# Mutating a nanobody against the MPN domain of VS_0182

A helix tyrosine stood out at this site on the MPN domain of UPF0758 protein VS_0182 from Vibrio atlanticus, surrounded by tryptophans and arginines from the starting nanobody. All structures here were modelled and all binding effects predicted from them, with nothing measured.

Target sequence: ALTSPSHTKLYLSSILRDRQREAFYILFLDNQNRVIKDEVMFEGTIDAASVYPREVVKRALHHNAAALILAHNHPSGVAEPSQADRRITRRLTDALALVDIRILDHFVVGDGEVISFAERGWI

Starting nanobody: EVQLVESGGGVVQPGGSLRLSCAASGFTFKDYYMSWVRQAPGKGPEWVSRIDPDGSDTRYADSVKGRFTISRDNSKNTLYLQMNSLRPEDTALYYCARWGALSANFNSSSQGTLVTVSS

A model of the two together, with the target as the first chain:
């Protein structure tokens, strides 16, 4: 069966699009790619100083996750990922790889648009 | 084969209530997050609600919060949506969906169940 990026995009758009502040959101997945938990990890300006890999690793291990999907919103409405978004994603990918947890995608939610790192070939 | 069969739709006056059901088969229902998605005539799909595998964590779109309640019965492999205080803008075809994060498109073999709210 197909649980498409468009279903995940619809969900993420609904919960993130209208937030007035940036929020960093994670879907925690098991080894069959089923969602086992979803939660807001960080709020406020999302950058290297505000996204803490050790906290993501702790939560992923707590949930016994095998993989993660990342998401955040741009309150401006412009979904195009920034260079900072790309650097944060690489940092998290490297950190989670050390504990055998894959980052499968990162979605950036704007007004009416959701961009996938995987669809862009960045993951 | 994964199958999801929705039922319980119909025509109701504003302020009325309906309870939708979704019978699931072909997968281990109790292990999956489940969602309701709706599509109004001439519009794109809209996520409505989702529920975690044991039923303890529910979330709703703002447009339905306080009026709709998602629930599940894992012993019957059935997902539910209780819809109260219905409004004309709730008119739509309602689908249930299994949420696995990586399938390439939103695809249900079901036809959905039609809810029409009109005076």
């Amino acid at each position: 069966a197909l649980t498409s990026p468009s279903h995940t995009k619809l969900y993420l758009s609904s919960i993130l699009r209208d937030r007035q502040r940036e929020a960093f959101y994670i879907l925690f997945l098991d080894n069959q790619n089923r969602v086992i938990k979803d939660e807001v990890m960080f709020e406020g300006t999302i950058d290297a100083a505000s996204v803490y890999p050790r906290e993501v690793v702790k939560r992923a291990l707590h949930h016994n996750a095998a993989a993660l999907i990342l998401a955040h919103n741009h309150p401006s409405g412009v979904a195009e990922p920034s260079q900072a978004d790309r650097r944060i994603t690489r940092r998290l990918t490297d950190a989670l790889a050390l504990v055998d947890i894959r980052i499968l995608d990162h979605f950036v939610v704007g007004d009416g648009e959701v961009i996938s790192f995987a669809e862009r070939g960045w993951i | 084969e994964v199958q999801l069969v929705e039922s319980g739709g119909g025509v109701v006056q504003p302020g009325g209530s309906l309870r939708l059901s979704c019978a699931a088969s072909g997968f281990t229902f109790k292990d999956y997050y489940m969602s309701w998605v709706r599509q109004a005539p001439g519009k794109g799909p809209e996520w409505v609600s989702r529920i975690d595998p044991d039923g303890s964590d529910t979330r709703y779109a703002d447009s339905v919060k306080g009026r709709f309640t998602i629930s599940r019965d894992n012993s019957k492999n059935t997902l539910y949506l209780q819809m109260n205080s219905l409004r004309p803008e709730d008119t739509a075809l309602y689908y249930c969906a299994r949420w696995g994060a990586l399938s390439a498109n939103f695809n249900s073999s079901s036809q959905g169940t039609l809810v029409t709210v009109s005076s």

Numbering is sequential along each chain and follows no antibody scheme. The tyrosine, target Y11, lay on a helical surface with H7, T8 and L10. Beside it ran a target loop (Q32 to V35) leading into a strand (I36 to D38).

All mutations were in the binder. Each variant was built on and compared with the baseline, meaning the best design up to that point.

## 1. D31L+N105D

Binder D31 packed against target R34 and formed a salt bridge with it, while binder N105 grazed target S4 and S6. The pair was computed to be strongly favorable and became the baseline.

L31 still lay against target R34, and binder D105 had no steady contact. Binder R59 gained packing with target Y11, and binder W99 a hydrogen bond to target H7. Leucine may suit the aliphatic stem of the arginine, although the gain cannot be divided between the two mutations.

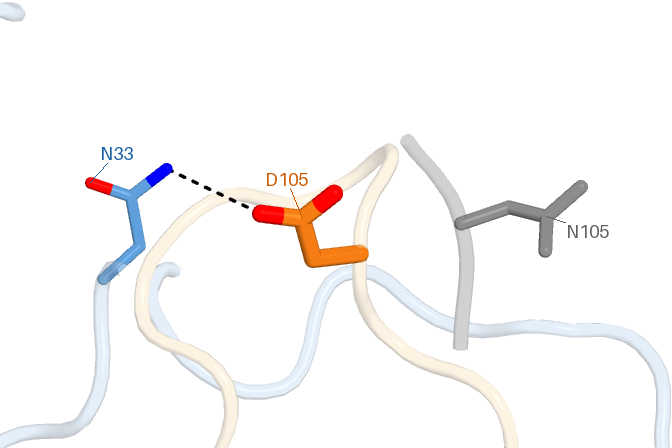
N105D near target N33, with the old binder laid onto the new pose, the old side chain gray, the new one orange and the target residue blue. Each close-up shows one of several predicted models, with close polar atoms joined by dashes; the text goes by what most predictions agree on, which may be fewer bonds.

## 2. S103R

Binder S103 made only glancing contact with target S6. Arginine here was predicted to be damaging.

R103 merely brushed target S4, and binder F106 lost its packing against that serine. The long side chain probably disturbed its neighbor without finding a partner of its own.

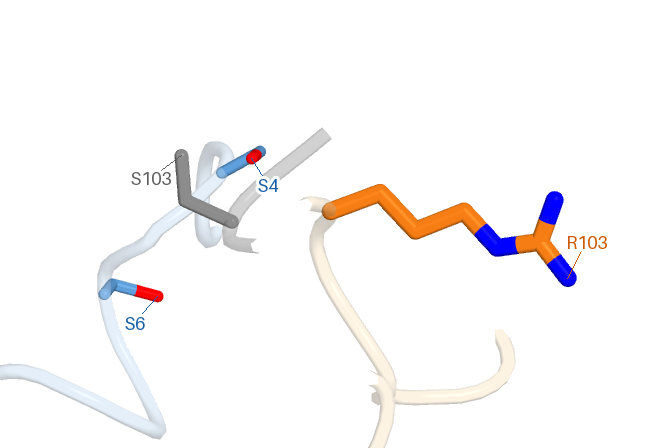
S103R beside target S4 and S6.

## 3. W99N+A101G

Binder W99 lay against target H7, Y11, L27 and V35 and hydrogen-bonded to H7 and T8. Binder A101 touched target L29 and used its backbone to bond with target T8 and N33. Replacing both was predicted to be severely damaging.

No reliable pose emerged, so new contacts could not be read. Removing so much nonpolar surface plausibly hollowed out the interface, but neither mutation was isolated.

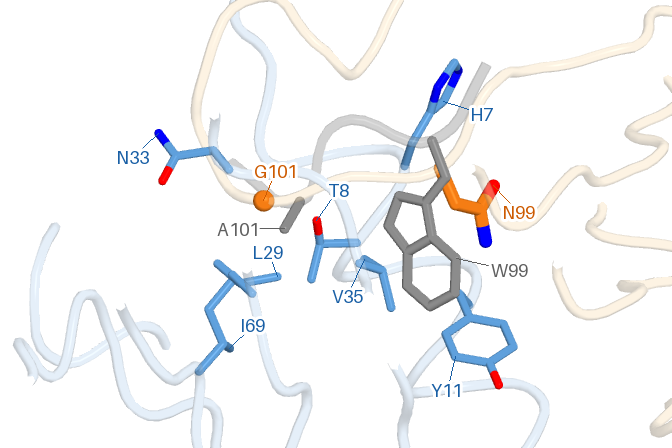
W99N+A101G with target H7, T8, Y11, L29, N33, V35 and I69.

## 4. L31N

Binder L31 rested against target R34. The change to asparagine was computed to be unfavorable.

N31 touched the same arginine, so the contacts alone do not explain the result. Since the side chains are similar in size, a preference for nonpolar character is a reasonable inference, consistent with variant 1.

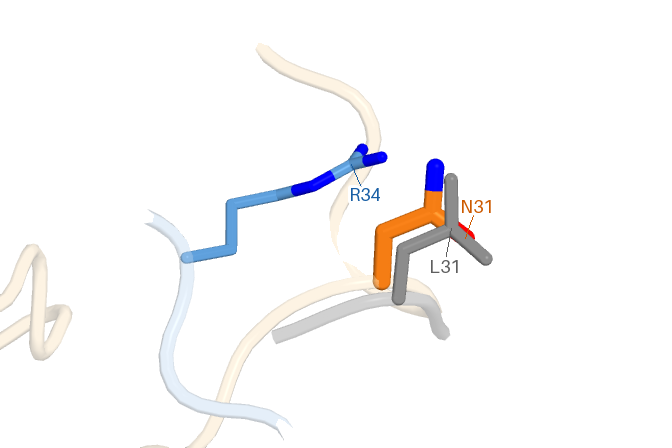
L31N next to target R34.

## 5. Y33F+R59Y

Binder Y33 covered target V35, I36 and K37. Binder R59 packed against target Y11, hydrogen-bonded to Y11 and Y25, and formed a salt bridge with D38. Together the mutations were computed to be highly unfavorable.

The complex could not be modelled with confidence. Tyrosine cannot replace arginine's positive charge near target D38, which is one likely cause, though the hydroxyl at position 33 went at the same time.

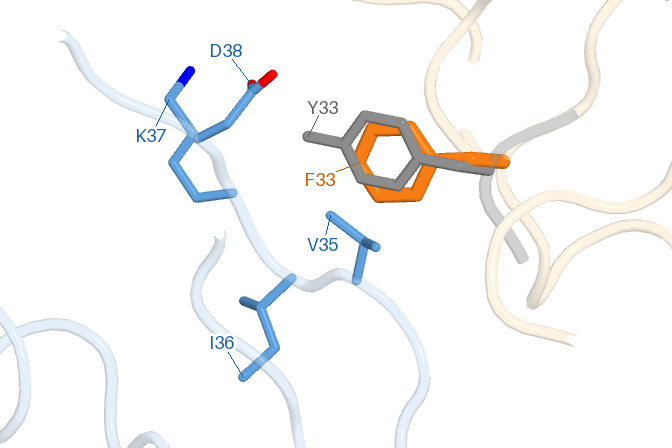
Y33F alongside target V35, I36, K37 and D38.

## 6. S35A

Binder S35 touched target H7 and hydrogen-bonded to it. Removing its hydroxyl was predicted to be damaging.

A35 had no stable contact, and the bond from binder W99 to target H7 also disappeared. The serine probably helped position the histidine ring, which a methyl group could not do.

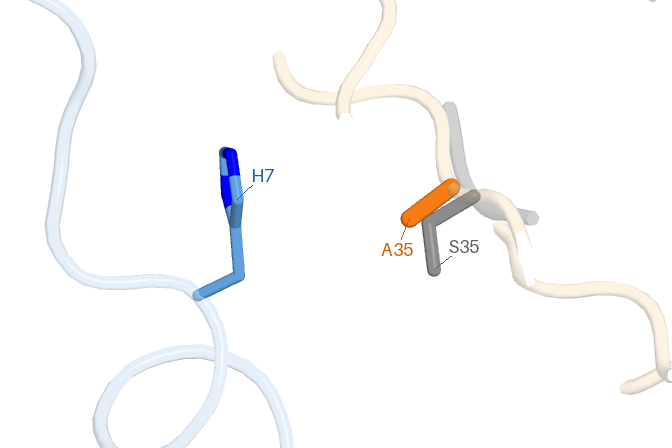
S35A with target H7.

## 7. G100V

Binder G100 only skimmed target T8 and N33. Valine was predicted to be advantageous and joined the baseline.

V100 packed against target N33, and binder Y33 gained a hydrogen bond to the backbone of target I36, although binder W99 lost its bond to target H7. A compact branched side chain may have filled spare room while stiffening the binder loop.

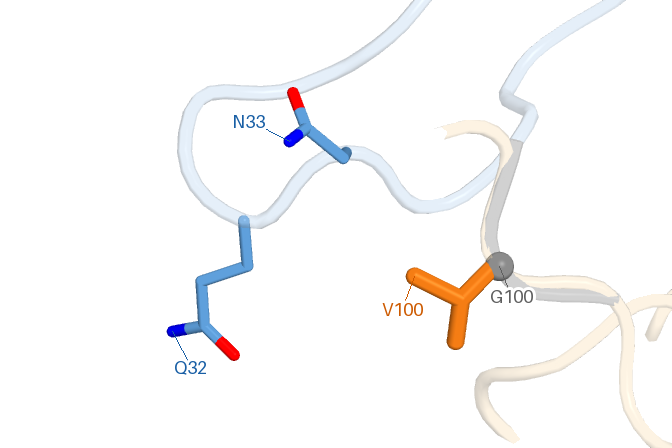
G100V near target Q32 and N33.

## 8. A101S

Binder A101 sat against target L29, its backbone bonded to target T8 and N33. Serine in its place was computed to be unfavorable.

S101 kept those contacts and added a hydrogen bond to the backbone of target N33. However, binder Y33 lost its bond to target I36, and binder F106 its packing with target S6. Burying a hydroxyl beside a leucine may have cost more than the new bond repaid.

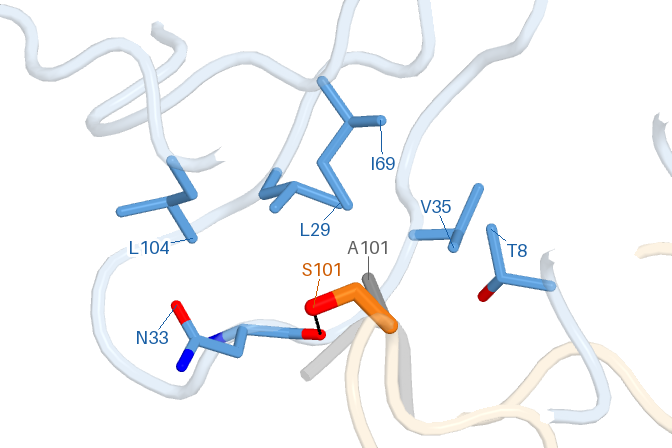
A101S among target T8, L29, N33, V35, I69 and L104.

## 9. W99M+V100L

Binder W99 spanned target H7, Y11, L27 and V35 and bonded to T8, while binder V100 met target N33. This combination was predicted to be very damaging.

M99 reached only target H7 and Y11, and L100 shifted to target R34. The Y33 bond and F106 contact lost in variant 8 went here too. Methionine lacks the indole's breadth and NH donor, a plausible explanation, though the leucine may share responsibility.

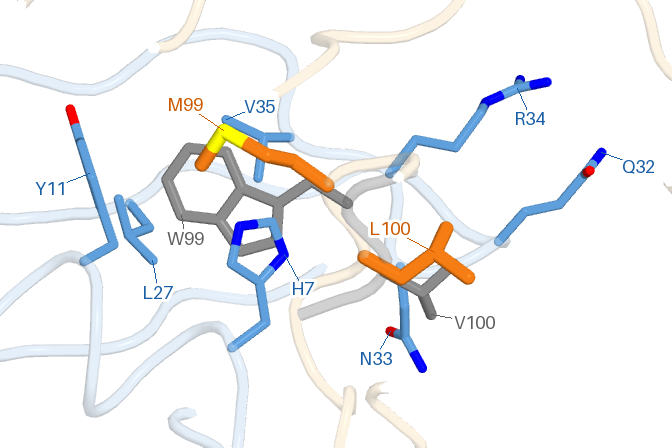
W99M+V100L with target H7, Y11, L27, Q32, N33, R34 and V35.

## 10. W99I+F106D

Binder W99 linked the target helix to target L27 and V35, and binder F106 contacted target L2, S6, H7 and L10. Exchanging both aromatics was computed to be strongly unfavorable.

I99 packed only against target T8 and Y11, and D106 hardly reached target S4 to H7. Binder S35 also lost hold of target H7. New contacts from binder A97, V100 and A101 apparently could not make up for the missing rings.

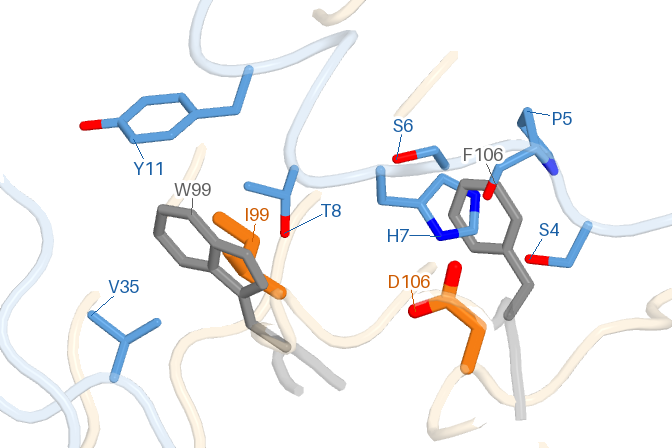
W99I+F106D with target S4, P5, S6, H7, T8, Y11 and V35.

## 11. Y33F+R59T

Binder Y33 lay over target V35 and I36 and bonded to the I36 backbone, while binder R59 engaged target Y11, Y25 and D38. The variant was predicted to be damaging.

F33 packed along target V35 to K37 without the hydrogen bond, and T59 just grazed target Y11 and I15. Lost polar contacts at either position could account for the decline.

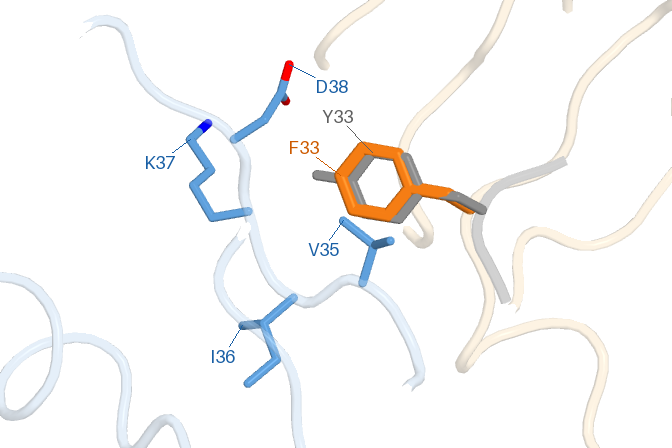
Y33F against target V35, I36, K37 and D38.

## 12. R59Y

Binder R59 hydrogen-bonded to target Y11 and Y25, packed against Y11 and paired with D38. On its own, tyrosine was computed to be highly unfavorable.

Y59 contacted only target I15. Binder W47 lost its packing with that residue, as did binder Y33 with target I36. This suggests that the arginine's polar network mattered, and that R59Y could have sufficed to explain variant 5. The milder decline in variant 11 hints that a bulky ring added a penalty of its own.

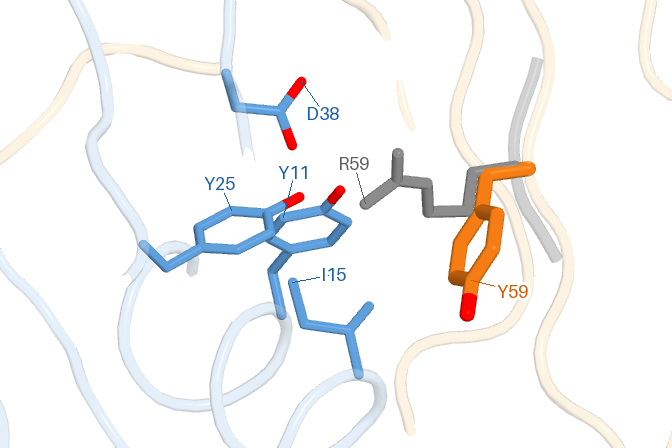
R59Y with target Y11, I15, Y25 and D38.

## 13. R98T+V100W

Binder R98 lightly touched target H7, and binder V100 leaned on target N33. The two changes were predicted to be severely damaging.

T98 made no lasting contact, and W100 moved to target R34. Binder Y33 traded its hydrogen bond from target I36 to D38, and binder W99 gained a backbone bond with target V35. Like leucine earlier, tryptophan may have been too large to sit by target N33, but R98 might also have supported the binder loop.

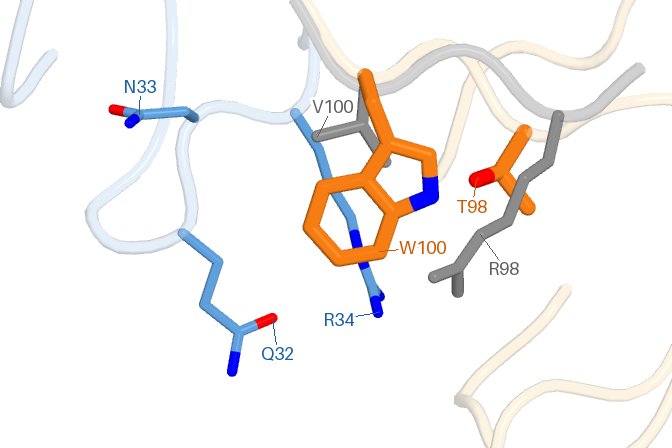
R98T+V100W with target Q32, N33 and R34.

## 14. Y32R+Y33E

Binder Y32 packed against target R34, and binder Y33 against target V35 and I36, with a bond to the latter's backbone. Charging both positions was computed to be strongly unfavorable.

The pose was too uncertain to assign contacts. Beyond the loss of aromatic surface, repulsion is possible, with arginine placed near target R34 and glutamate near target D38.

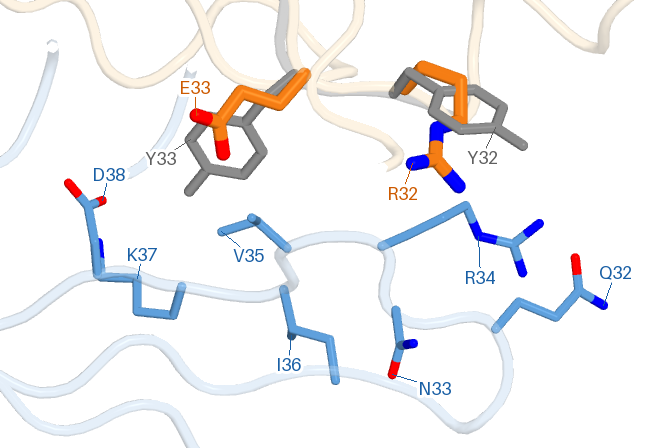
Y32R+Y33E laid onto the earlier design's pose, with target Q32 through D38.

## 15. P53T+L102Y

Binder P53 had no steady contact, and binder L102 touched only target L104. This pair was computed to be favorable, and both mutations were carried forward.

Y102 packed against target I69, L104, D105 and F107, hydrogen-bonded to target D105, and made a backbone bond to target N33. Some packing by binder R59 and F106 on the target helix was lost. Tyrosine seems well suited to a nonpolar patch with an acidic edge. T53 still lacked a partner, but an indirect contribution cannot be excluded.

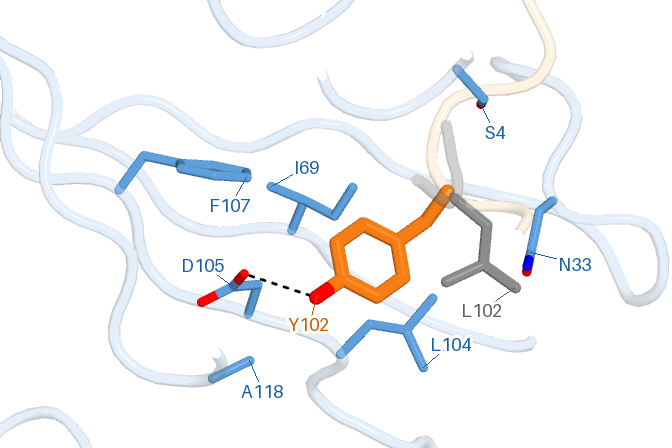
L102Y with target S4, N33, I69, L104, D105, F107 and A118.

## 16. V100G+Y102G

Binder V100 touched target N33 and bonded through its backbone to target S4, while binder Y102 covered the patch around target L104. Glycine at both positions was predicted to be damaging.

G100 only brushed target N33 and R34, and G102 target N33. Binder W99 lost packing with target T8, and binder A101 its bond there, though binder R59 gained a bond to the target D38 backbone. The loop probably lost both contact surface and rigidity.

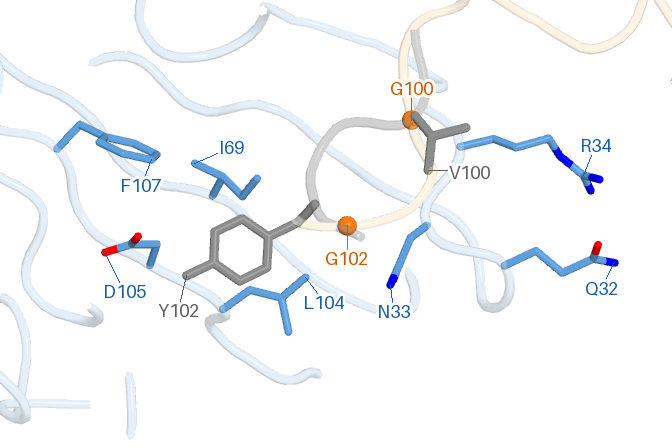
V100G+Y102G with target Q32, N33, R34, I69, L104, D105 and F107.

## 17. S35R+D57N

Binder S35 bonded to target H7. Binder D57 formed a salt bridge with target K37, close to the like charge of target D38. The result was computed to be very unfavorable.

R35 kept the packing and hydrogen bond with target H7, but N57 had no steady partner. Binder W99 lost packing with target H7 and T8, and binder Y102 its bond to target N33. Crowding by arginine, the missing salt bridge, or both could be responsible.

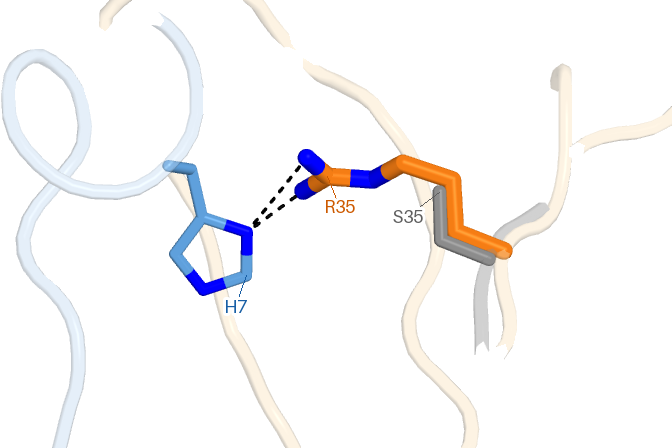
S35R beside target H7.

## 18. R50F+S108I

Binder R50 lay against target Y11 and formed a salt bridge with target D38, while binder S108 scarcely reached target A1. These mutations were predicted to be highly damaging.

F50 kept the packing without the salt bridge, I108 grazed target L2, and binder S35 lost packing with target H7. The lost charge pair is the likeliest cause, although R50F was not tested alone.

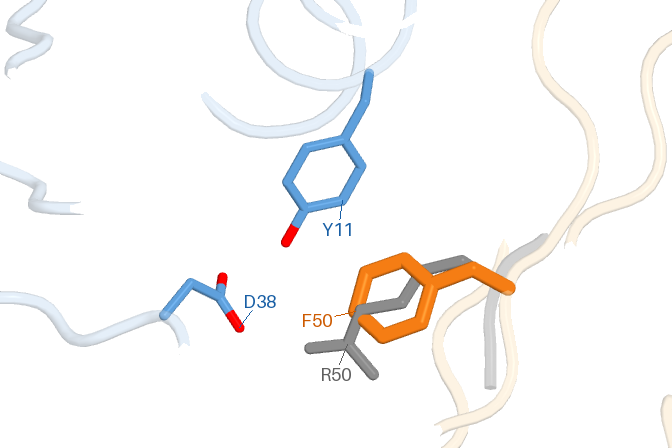
R50F with target Y11 and D38.

## The best design and what the predictions favor

Variant 15 was the best overall, carrying D31L+P53T+G100V+L102Y+N105D. It was computed to be far more favorable than the start, and its interface was modelled with confidence.

Final sequence: EVQLVESGGGVVQPGGSLRLSCAASGFTFKLYYMSWVRQAPGKGPEWVSRIDTDGSDTRYADSVKGRFTISRDNSKNTLYLQMNSLRPEDTALYYCARWVAYSADFNSSSQGTLVTVSS

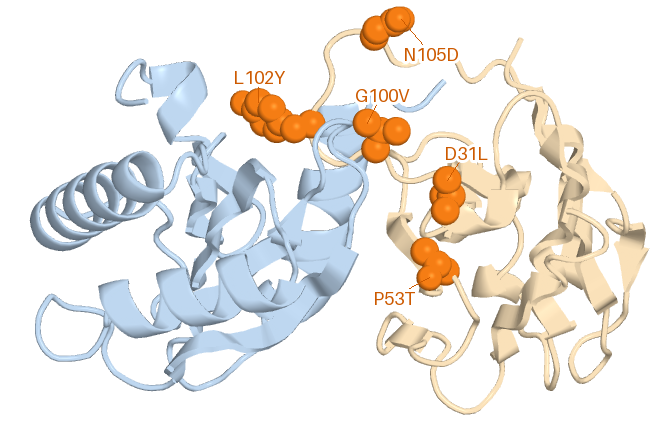
The whole final complex, with the target pale blue, the binder pale orange and side chains that differ from the start as orange spheres.

The predictions favor a broad aromatic at binder position 99, where tryptophan linked the target helix to target L27 and V35, although it was only ever replaced alongside another residue. In the same loop they favor compact valine at 100, nonpolar alanine at 101 and probably tyrosine at 102. Binder W47 and F106 supplied further aromatic packing.

Around target Y11 and D38, they favor arginine at binder position 59 and, on less direct evidence, at 50, with aspartate at 57 facing target K37. A small hydroxyl at binder position 35 suited target H7. Leucine at 31, and probably the tyrosines at 32 and 33, suited the target stretch from R34 to I36.

The predictions argue against trading those binder arginines for aromatics, placing a polar side chain at 31 or 101, or putting arginine at 103. Paired mutations also caution against bulk at 35 or 100, glycines across 100 to 102, and charges in place of the aromatics at 32, 33 and 106.